Biochemist: The target is a protein from an unclassified Wolbachia that contains a group II intron maturase-specific domain, and our sequence may be just one domain of it. Its site is a mostly helical surface mixing hydrophobic and charged side chains.

The target sequence: MHQFTGKKLEKISKEVNPIVRGWCQYYGRFYQTEMYKLLNNVERHLEKWVKRKYQIGKRLARELLGKMRKENPNTFYHWSLVWESKD

The starting minibinder, 90 residues long: MSPAVHMARDGYRLLKILARLKEEVGEASSFALLIETINIALNFTKREIKKTKKKGKSKANKKEVKQLKGYLKKFKSLKKYAKRMRKALQ

Predicted starting complex, target first:
Amino acid sequence: MHQFTGKKLEKISKEVNPIVRGWCQYYGRFYQTEMYKLLNNVERHLEKWVKRKYQIGKRLARELLGKMRKENPNTFYHWSLVWESKD
Amino acid sequence: MSPAVHMARDGYRLLKILARLKEEVGEASSFALLIETINIALNFTKREIKKTKKKGKSKANKKEVKQLKGYLKKFKSLKKYAKRMRKALQ
């Protein structure tokens, strides 16, 4: 169960990471507020995807993503940045 | 290419990835979040167009405005798609 979630998210991360890395390296200091708004919403998109894909509740989906972030912080580039989930 | 245009291009690429994810989920509420996310890119792009126009009408500024307006059209088109999907899935 945990392995399937990690592999599917890893595929998504391979598409997302080059874009986010480019933003942070070239544009982040010019457009910080917009960057963090967009990254926060990317995380909310991931949460909804996990919730639906594995048919679990919102809190459990957030906890699962939080566990993955702690265990494999390199999965998504934006997980190395400071942000706050707003619920 | 200016930082604003780069950010608009990369924002559009990300939004297309997110749109594909929401198609996989197939829920109206997922497209509502997509619409919210598109609005962030729209508002950024509109603001940057205004800023660039205030700098004057140099060749570089006109090119930047044209490029940003191109991405604005792409964001508006993607937003229309997301609204149609949300309605269809309700």

Structural biologist: Two binder helices lie against that surface. All structures and effects here are computed predictions, judged at the interface, and none is measured. Each round makes one binder mutation in the incumbent, the best design so far, and is compared with it.

Biochemist: We begin in helix 2 with Ile40→Leu. The isoleucine rests on target Lys37 and Leu38.

Structural biologist: The predicted effect is neutral, so the starting design stays. Leucine keeps target Lys37 and trades Leu38 for Asn41, apparently an even exchange between similarly sized side chains.

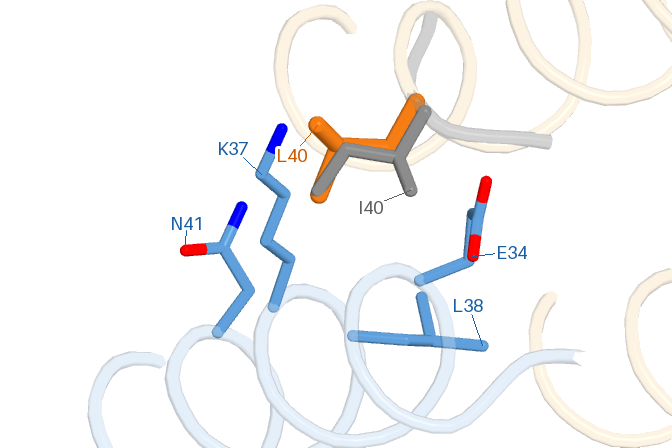
Ile40→Leu near target Lys37, Leu38 and Asn41, with the old side chain gray, the new one orange and target residues blue. In every panel, a dashed line is a polar contact in that particular model; the description keeps to bonds found in a majority of the models.

Biochemist: What about Leu14→Gln in helix 1? Leucine touches target Val16, Ile19, Trp23, Leu38 and Val42.

Structural biologist: The predicted effect is strongly negative, and the mutation is dropped. The variant cannot be placed reliably on the target. Burying a polar amide among those hydrophobic residues probably disrupts the center of the interface.

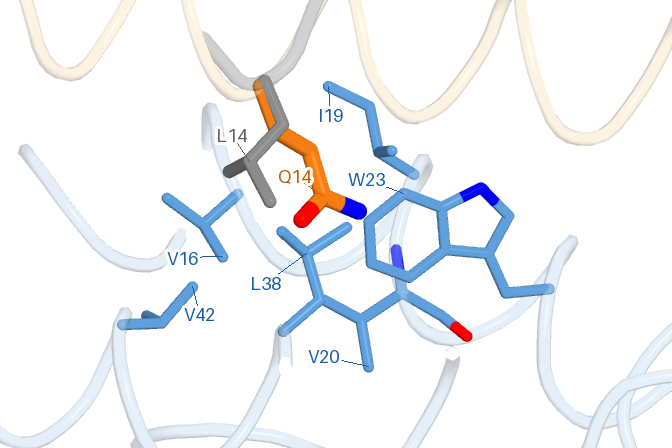
Leu14→Gln overlaid on the incumbent's pose, among target Val16, Ile19, Trp23, Leu38 and Val42.

Biochemist: And Gly11→Met, where the helix 1 glycine only grazes target Trp23?

Structural biologist: That has a positive predicted effect and becomes the incumbent. Methionine reaches target Glu34 and Leu38, though binder Leu14 loses its own contact with Leu38. The new side chain likely fills empty space, and replacing glycine may also steady the helix.

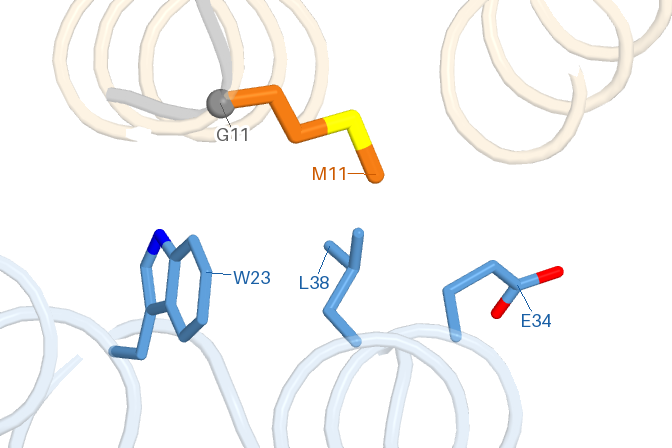
Gly11→Met with target Trp23, Glu34 and Leu38.

Biochemist: Leu33, in helix 2, lies against target Arg44, His45 and Lys48. What does Leu33→Gln do?

Structural biologist: The predicted effect is negative, so leucine stays. Glutamine still touches target His45 and Lys48 and hydrogen-bonds to the backbone of Arg44, but binder Glu36 loses its salt bridge to that arginine. Although basic, these target residues have nonpolar stems or ring faces, which leucine probably covers better.

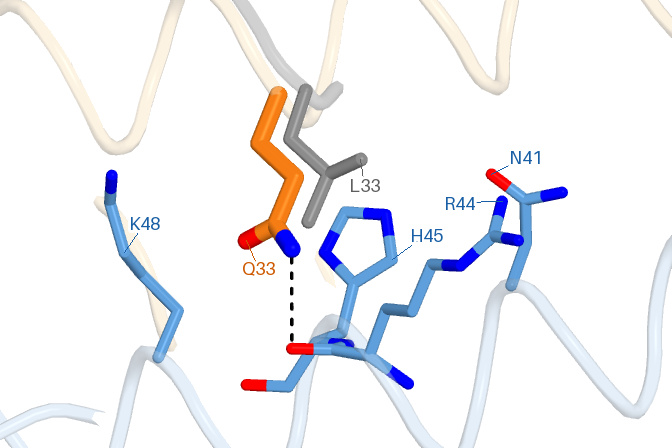
Leu33→Gln beside target Arg44, His45 and Lys48.

Biochemist: And Leu33→Thr, replacing the same leucine?

Structural biologist: Also negative in the prediction, and not kept. Threonine holds target His45 and Lys48 but misses Arg44, and seems too short and polar to cover the patch.

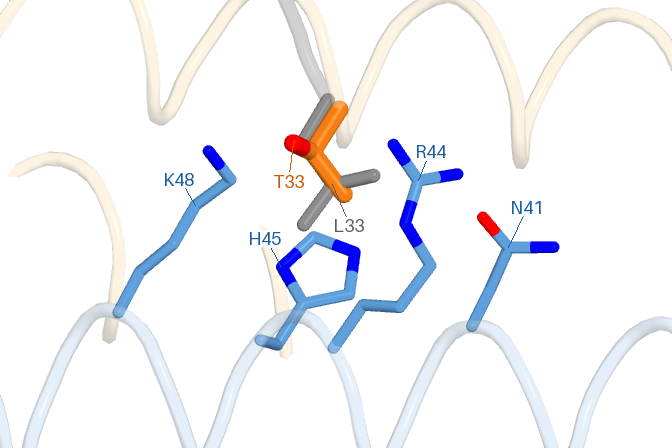
Leu33→Thr facing target Arg44, His45 and Lys48.

Biochemist: How does Ile40→Trp fare, given isoleucine's contacts with target Lys37 and Leu38?

Structural biologist: Its predicted effect is negative, and isoleucine remains. Tryptophan keeps both contacts and adds target Glu34, while binder Lys22 loses a hydrogen bond to the backbone of target His45. The bulky ring may shift how the helices sit.

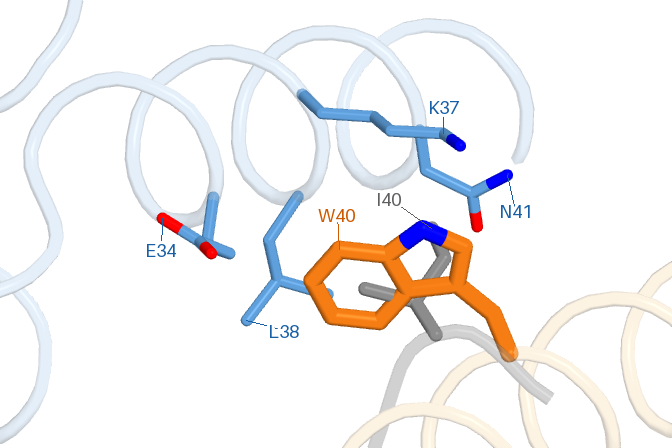
Ile40→Trp with target Glu34, Lys37 and Leu38.

Biochemist: Next is Asp10→Val in helix 1, where aspartate sits against target Ile19 and Trp23.

Structural biologist: The predicted effect is positive, and valine is carried forward. It touches the same two residues, so the likely gain is chemical: a hydrophobic surface no longer has to shield a charge from water. Nearby, binder Leu14 regains target Leu38 and loses Trp23.

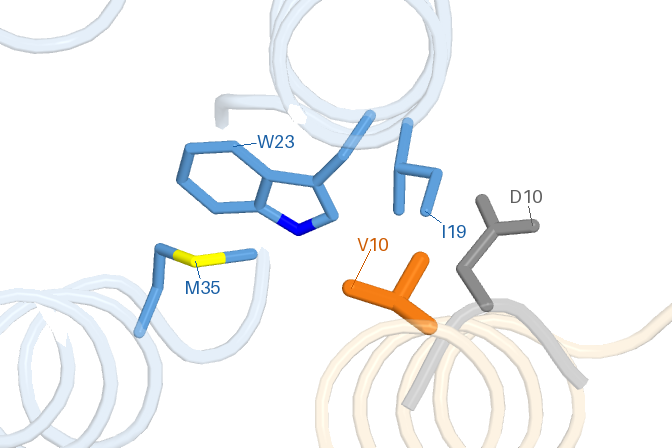
Asp10→Val near target Ile19, Trp23 and Met35.

Biochemist: Thr37 in helix 2 hydrogen-bonds to target Asn41 and His45. What happens with Thr37→Asp?

Structural biologist: A large negative effect is predicted, so threonine stays. Aspartate makes hydrogen bonds to both partners too, and the contacts alone don't explain the drop. Perhaps those bonds cannot repay the cost of partly burying a charge.

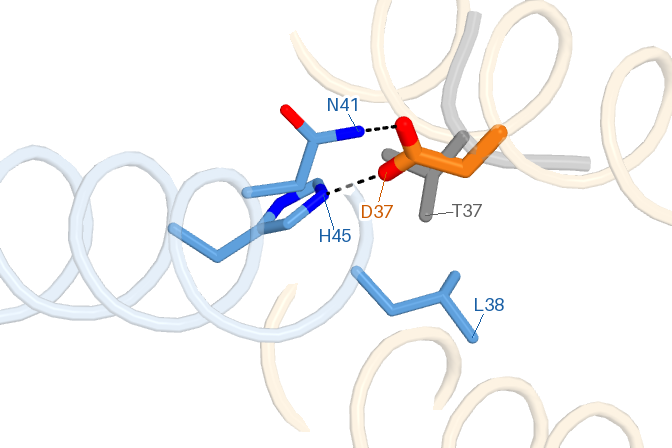
Thr37→Asp with target Asn41 and His45.

Biochemist: What about Val10→Trp, with valine now on target Ile19 and Trp23?

Structural biologist: The predicted effect is negative, and we keep valine. Tryptophan adds target Met35, Leu38 and Leu39 and a hydrogen bond to the Ile19 backbone, but binder Leu14 loses target Val16. So large a ring may gain its contacts by displacing its neighbors.

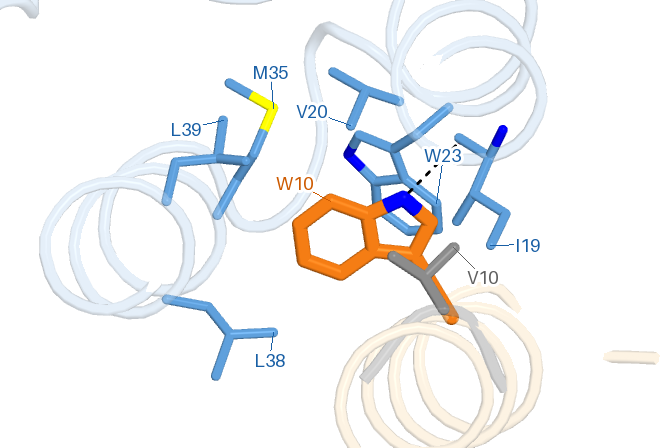
Val10→Trp among target Ile19, Trp23, Met35, Leu38 and Leu39.

Biochemist: Now Leu33→Tyr, again replacing the leucine on target Arg44, His45 and Lys48.

Structural biologist: Leucine stays, because the predicted effect is negative. Tyrosine touches all three and hydrogen-bonds to target Asn41, but, as with glutamine, binder Glu36 loses its salt bridge. A compact aliphatic group seems to fit better.

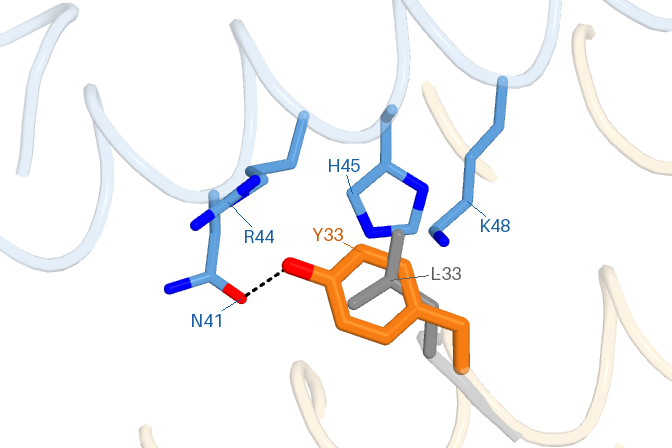
Leu33→Tyr with target Asn41, Arg44, His45 and Lys48.

Biochemist: Lys22, in helix 1, leans on target His45 and hydrogen-bonds to it. What of Lys22→Met?

Structural biologist: Here the predicted effect is positive, giving a new incumbent. Methionine keeps the packing without the hydrogen bond. Binder Thr37 also loses its hydrogen bond to target His45, and binder Glu27 its salt bridge to target Arg52. Removing a positive charge beside this basic stretch plausibly outweighs those losses.

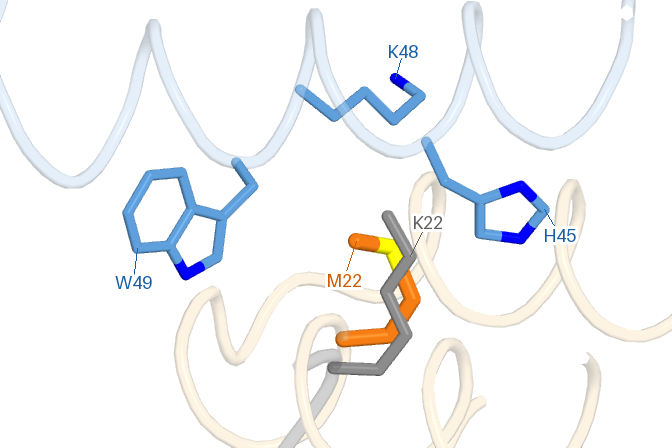
Lys22→Met near target His45, Lys48 and Trp49.

Biochemist: And Leu33→Ile, on that patch of target Arg44, His45 and Lys48?

Structural biologist: The predicted effect is negligible, and the incumbent stands. Isoleucine preserves all three contacts, consistent with a preference for an aliphatic side chain of about this size.

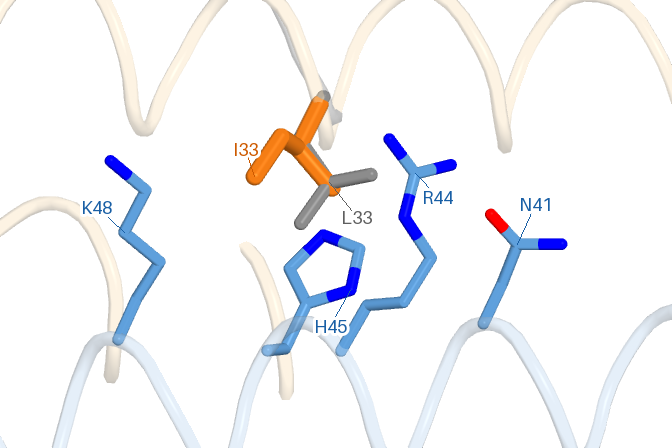
Leu33→Ile against target Arg44, His45 and Lys48.

Biochemist: What does Leu18→Tyr do? This helix 1 leucine contacts target Val42 and His45.

Structural biologist: It is strongly negative in the prediction and is discarded. Tyrosine has the same partners, so the contacts offer no explanation. The space may be too tight for a ring, or unsuited to a hydroxyl.

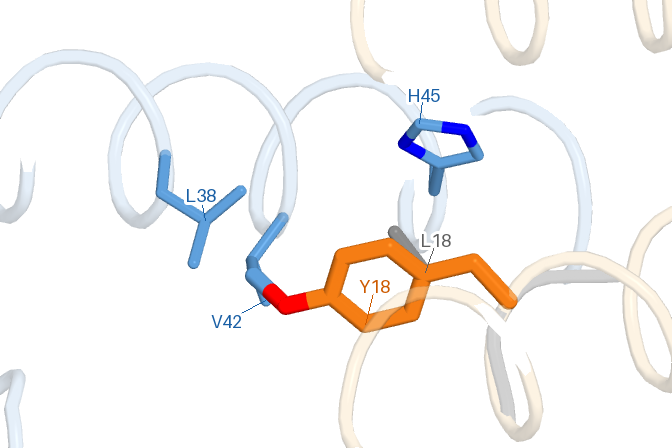
Leu18→Tyr with target Leu38, Val42 and His45.

Biochemist: Then Ile17→Val, where the helix 1 isoleucine touches target Glu15 and Val16.

Structural biologist: The predicted effect is neutral, so isoleucine stays. Valine keeps target Glu15 but no longer reaches Val16, suggesting that this contact contributes little.

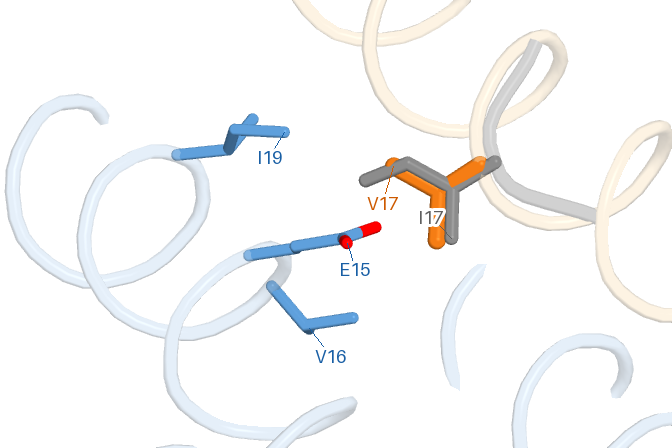
Ile17→Val beside target Glu15, Val16 and Ile19.

Biochemist: How about Met11→Arg? In the incumbent, methionine touches target Leu38.

Structural biologist: No appreciable effect is predicted, and methionine remains. Arginine gives up that packing for a salt bridge with target Glu34, which may roughly compensate.

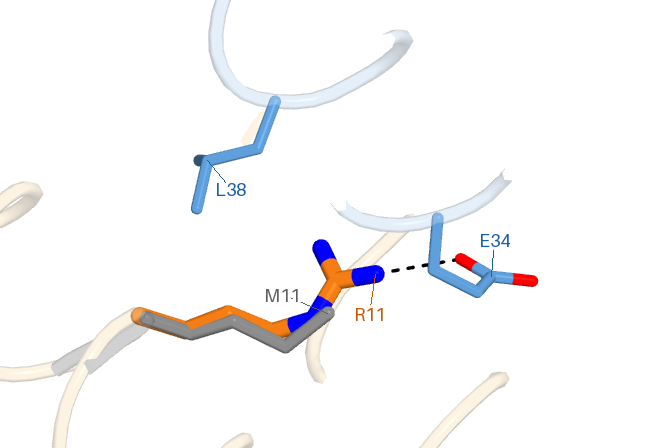
Met11→Arg with target Glu34 and Leu38.

Biochemist: Arg20 in helix 1 forms a salt bridge with target Glu15. What follows from Arg20→Asn?

Structural biologist: Essentially no change is predicted, and we keep arginine. Asparagine makes no lasting contact with the target, so the bridge probably adds little, as is common where water competes for the charges.

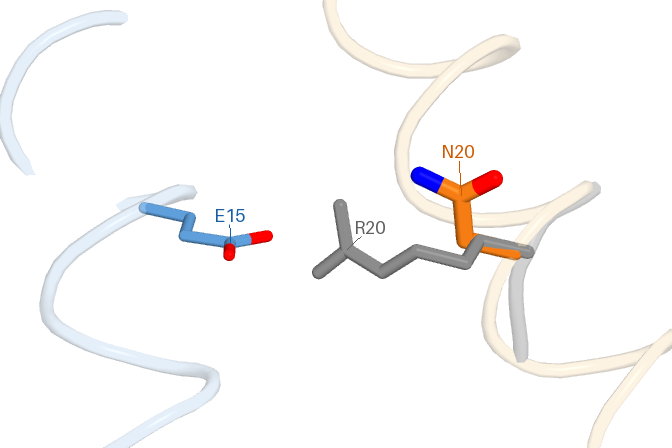
Arg20→Asn near target Glu15.

Biochemist: And Ile40→Gln, with isoleucine now touching only target Lys37?

Structural biologist: The predicted effect is neutral, leaving the incumbent in place. Glutamine hydrogen-bonds to target Glu34 and Asn41 and touches Lys37 and Leu38, while binder Thr37 loses its hydrogen bond to Asn41. This position seems more sensitive to bulk than to polarity.

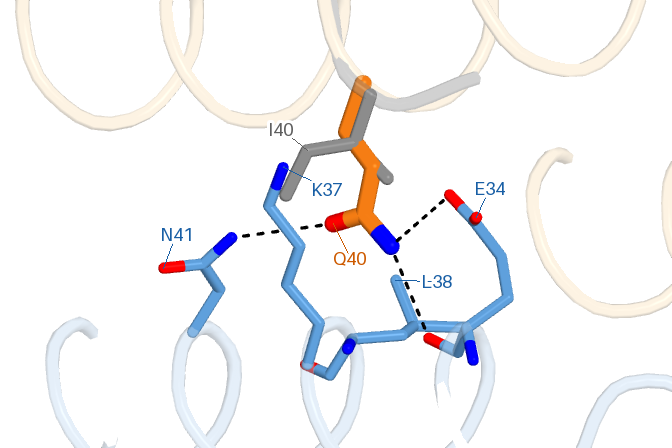
Ile40→Gln among target Glu34, Lys37, Leu38 and Asn41.

Biochemist: What about Met11→Tyr, replacing the methionine on target Leu38?

Structural biologist: That is neutral in the prediction, and methionine is retained. Tyrosine also rests on target Leu38. Since methionine, arginine and tyrosine do about equally well, having a substantial side chain here probably matters more than its identity.

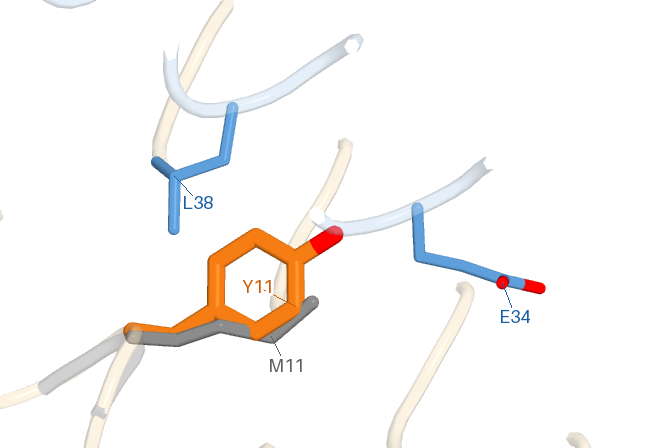
Met11→Tyr with target Glu34 and Leu38.

Biochemist: Where does that leave the design?

Structural biologist: The best design overall carries Gly11→Met, Asp10→Val and Lys22→Met. Their combined predicted effect is strongly positive relative to the start, and the interface is modelled with confidence, though real binding is unknown.

Its sequence: MSPAVHMARVMYRLLKILARLMEEVGEASSFALLIETINIALNFTKREIKKTKKKGKSKANKKEVKQLKGYLKKFKSLKKYAKRMRKALQ

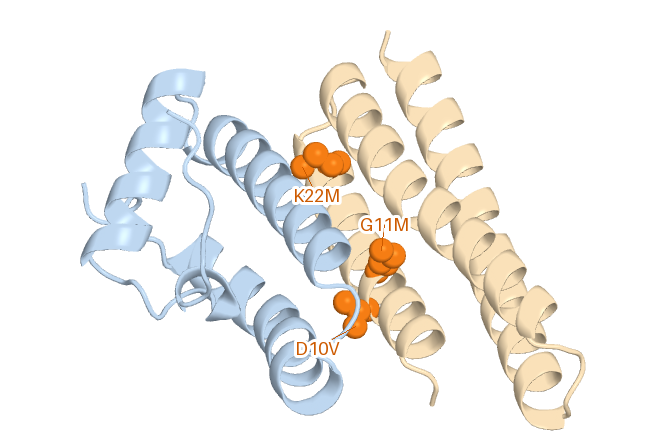
The whole final complex, with the target pale blue, the binder pale orange and side chains that differ from the start as orange spheres.

Biochemist: So what does this target want from a binder?

Structural biologist: The predictions favor a hydrophobic face on helix 1. Binder Leu14 sits against target Val16, Ile19 and Leu38, and binder Leu18 against target Val42 and His45. Around them, the preference is for a small nonpolar residue at binder position 10, a substantial side chain at 11, and methionine over lysine at 22. On helix 2, it is leucine or isoleucine at 33 and threonine over aspartate at 37. Binder positions 17, 20 and 40 allow some variation.

The predictions disfavor glutamine at 14, aspartate at 10 or 37, polar replacements at 33, and large rings at 10, 18, 33 or 40. Extra hydrogen bonds or salt bridges bring no predicted gain in these rounds, and nonpolar side chains sized to fit appear to matter more.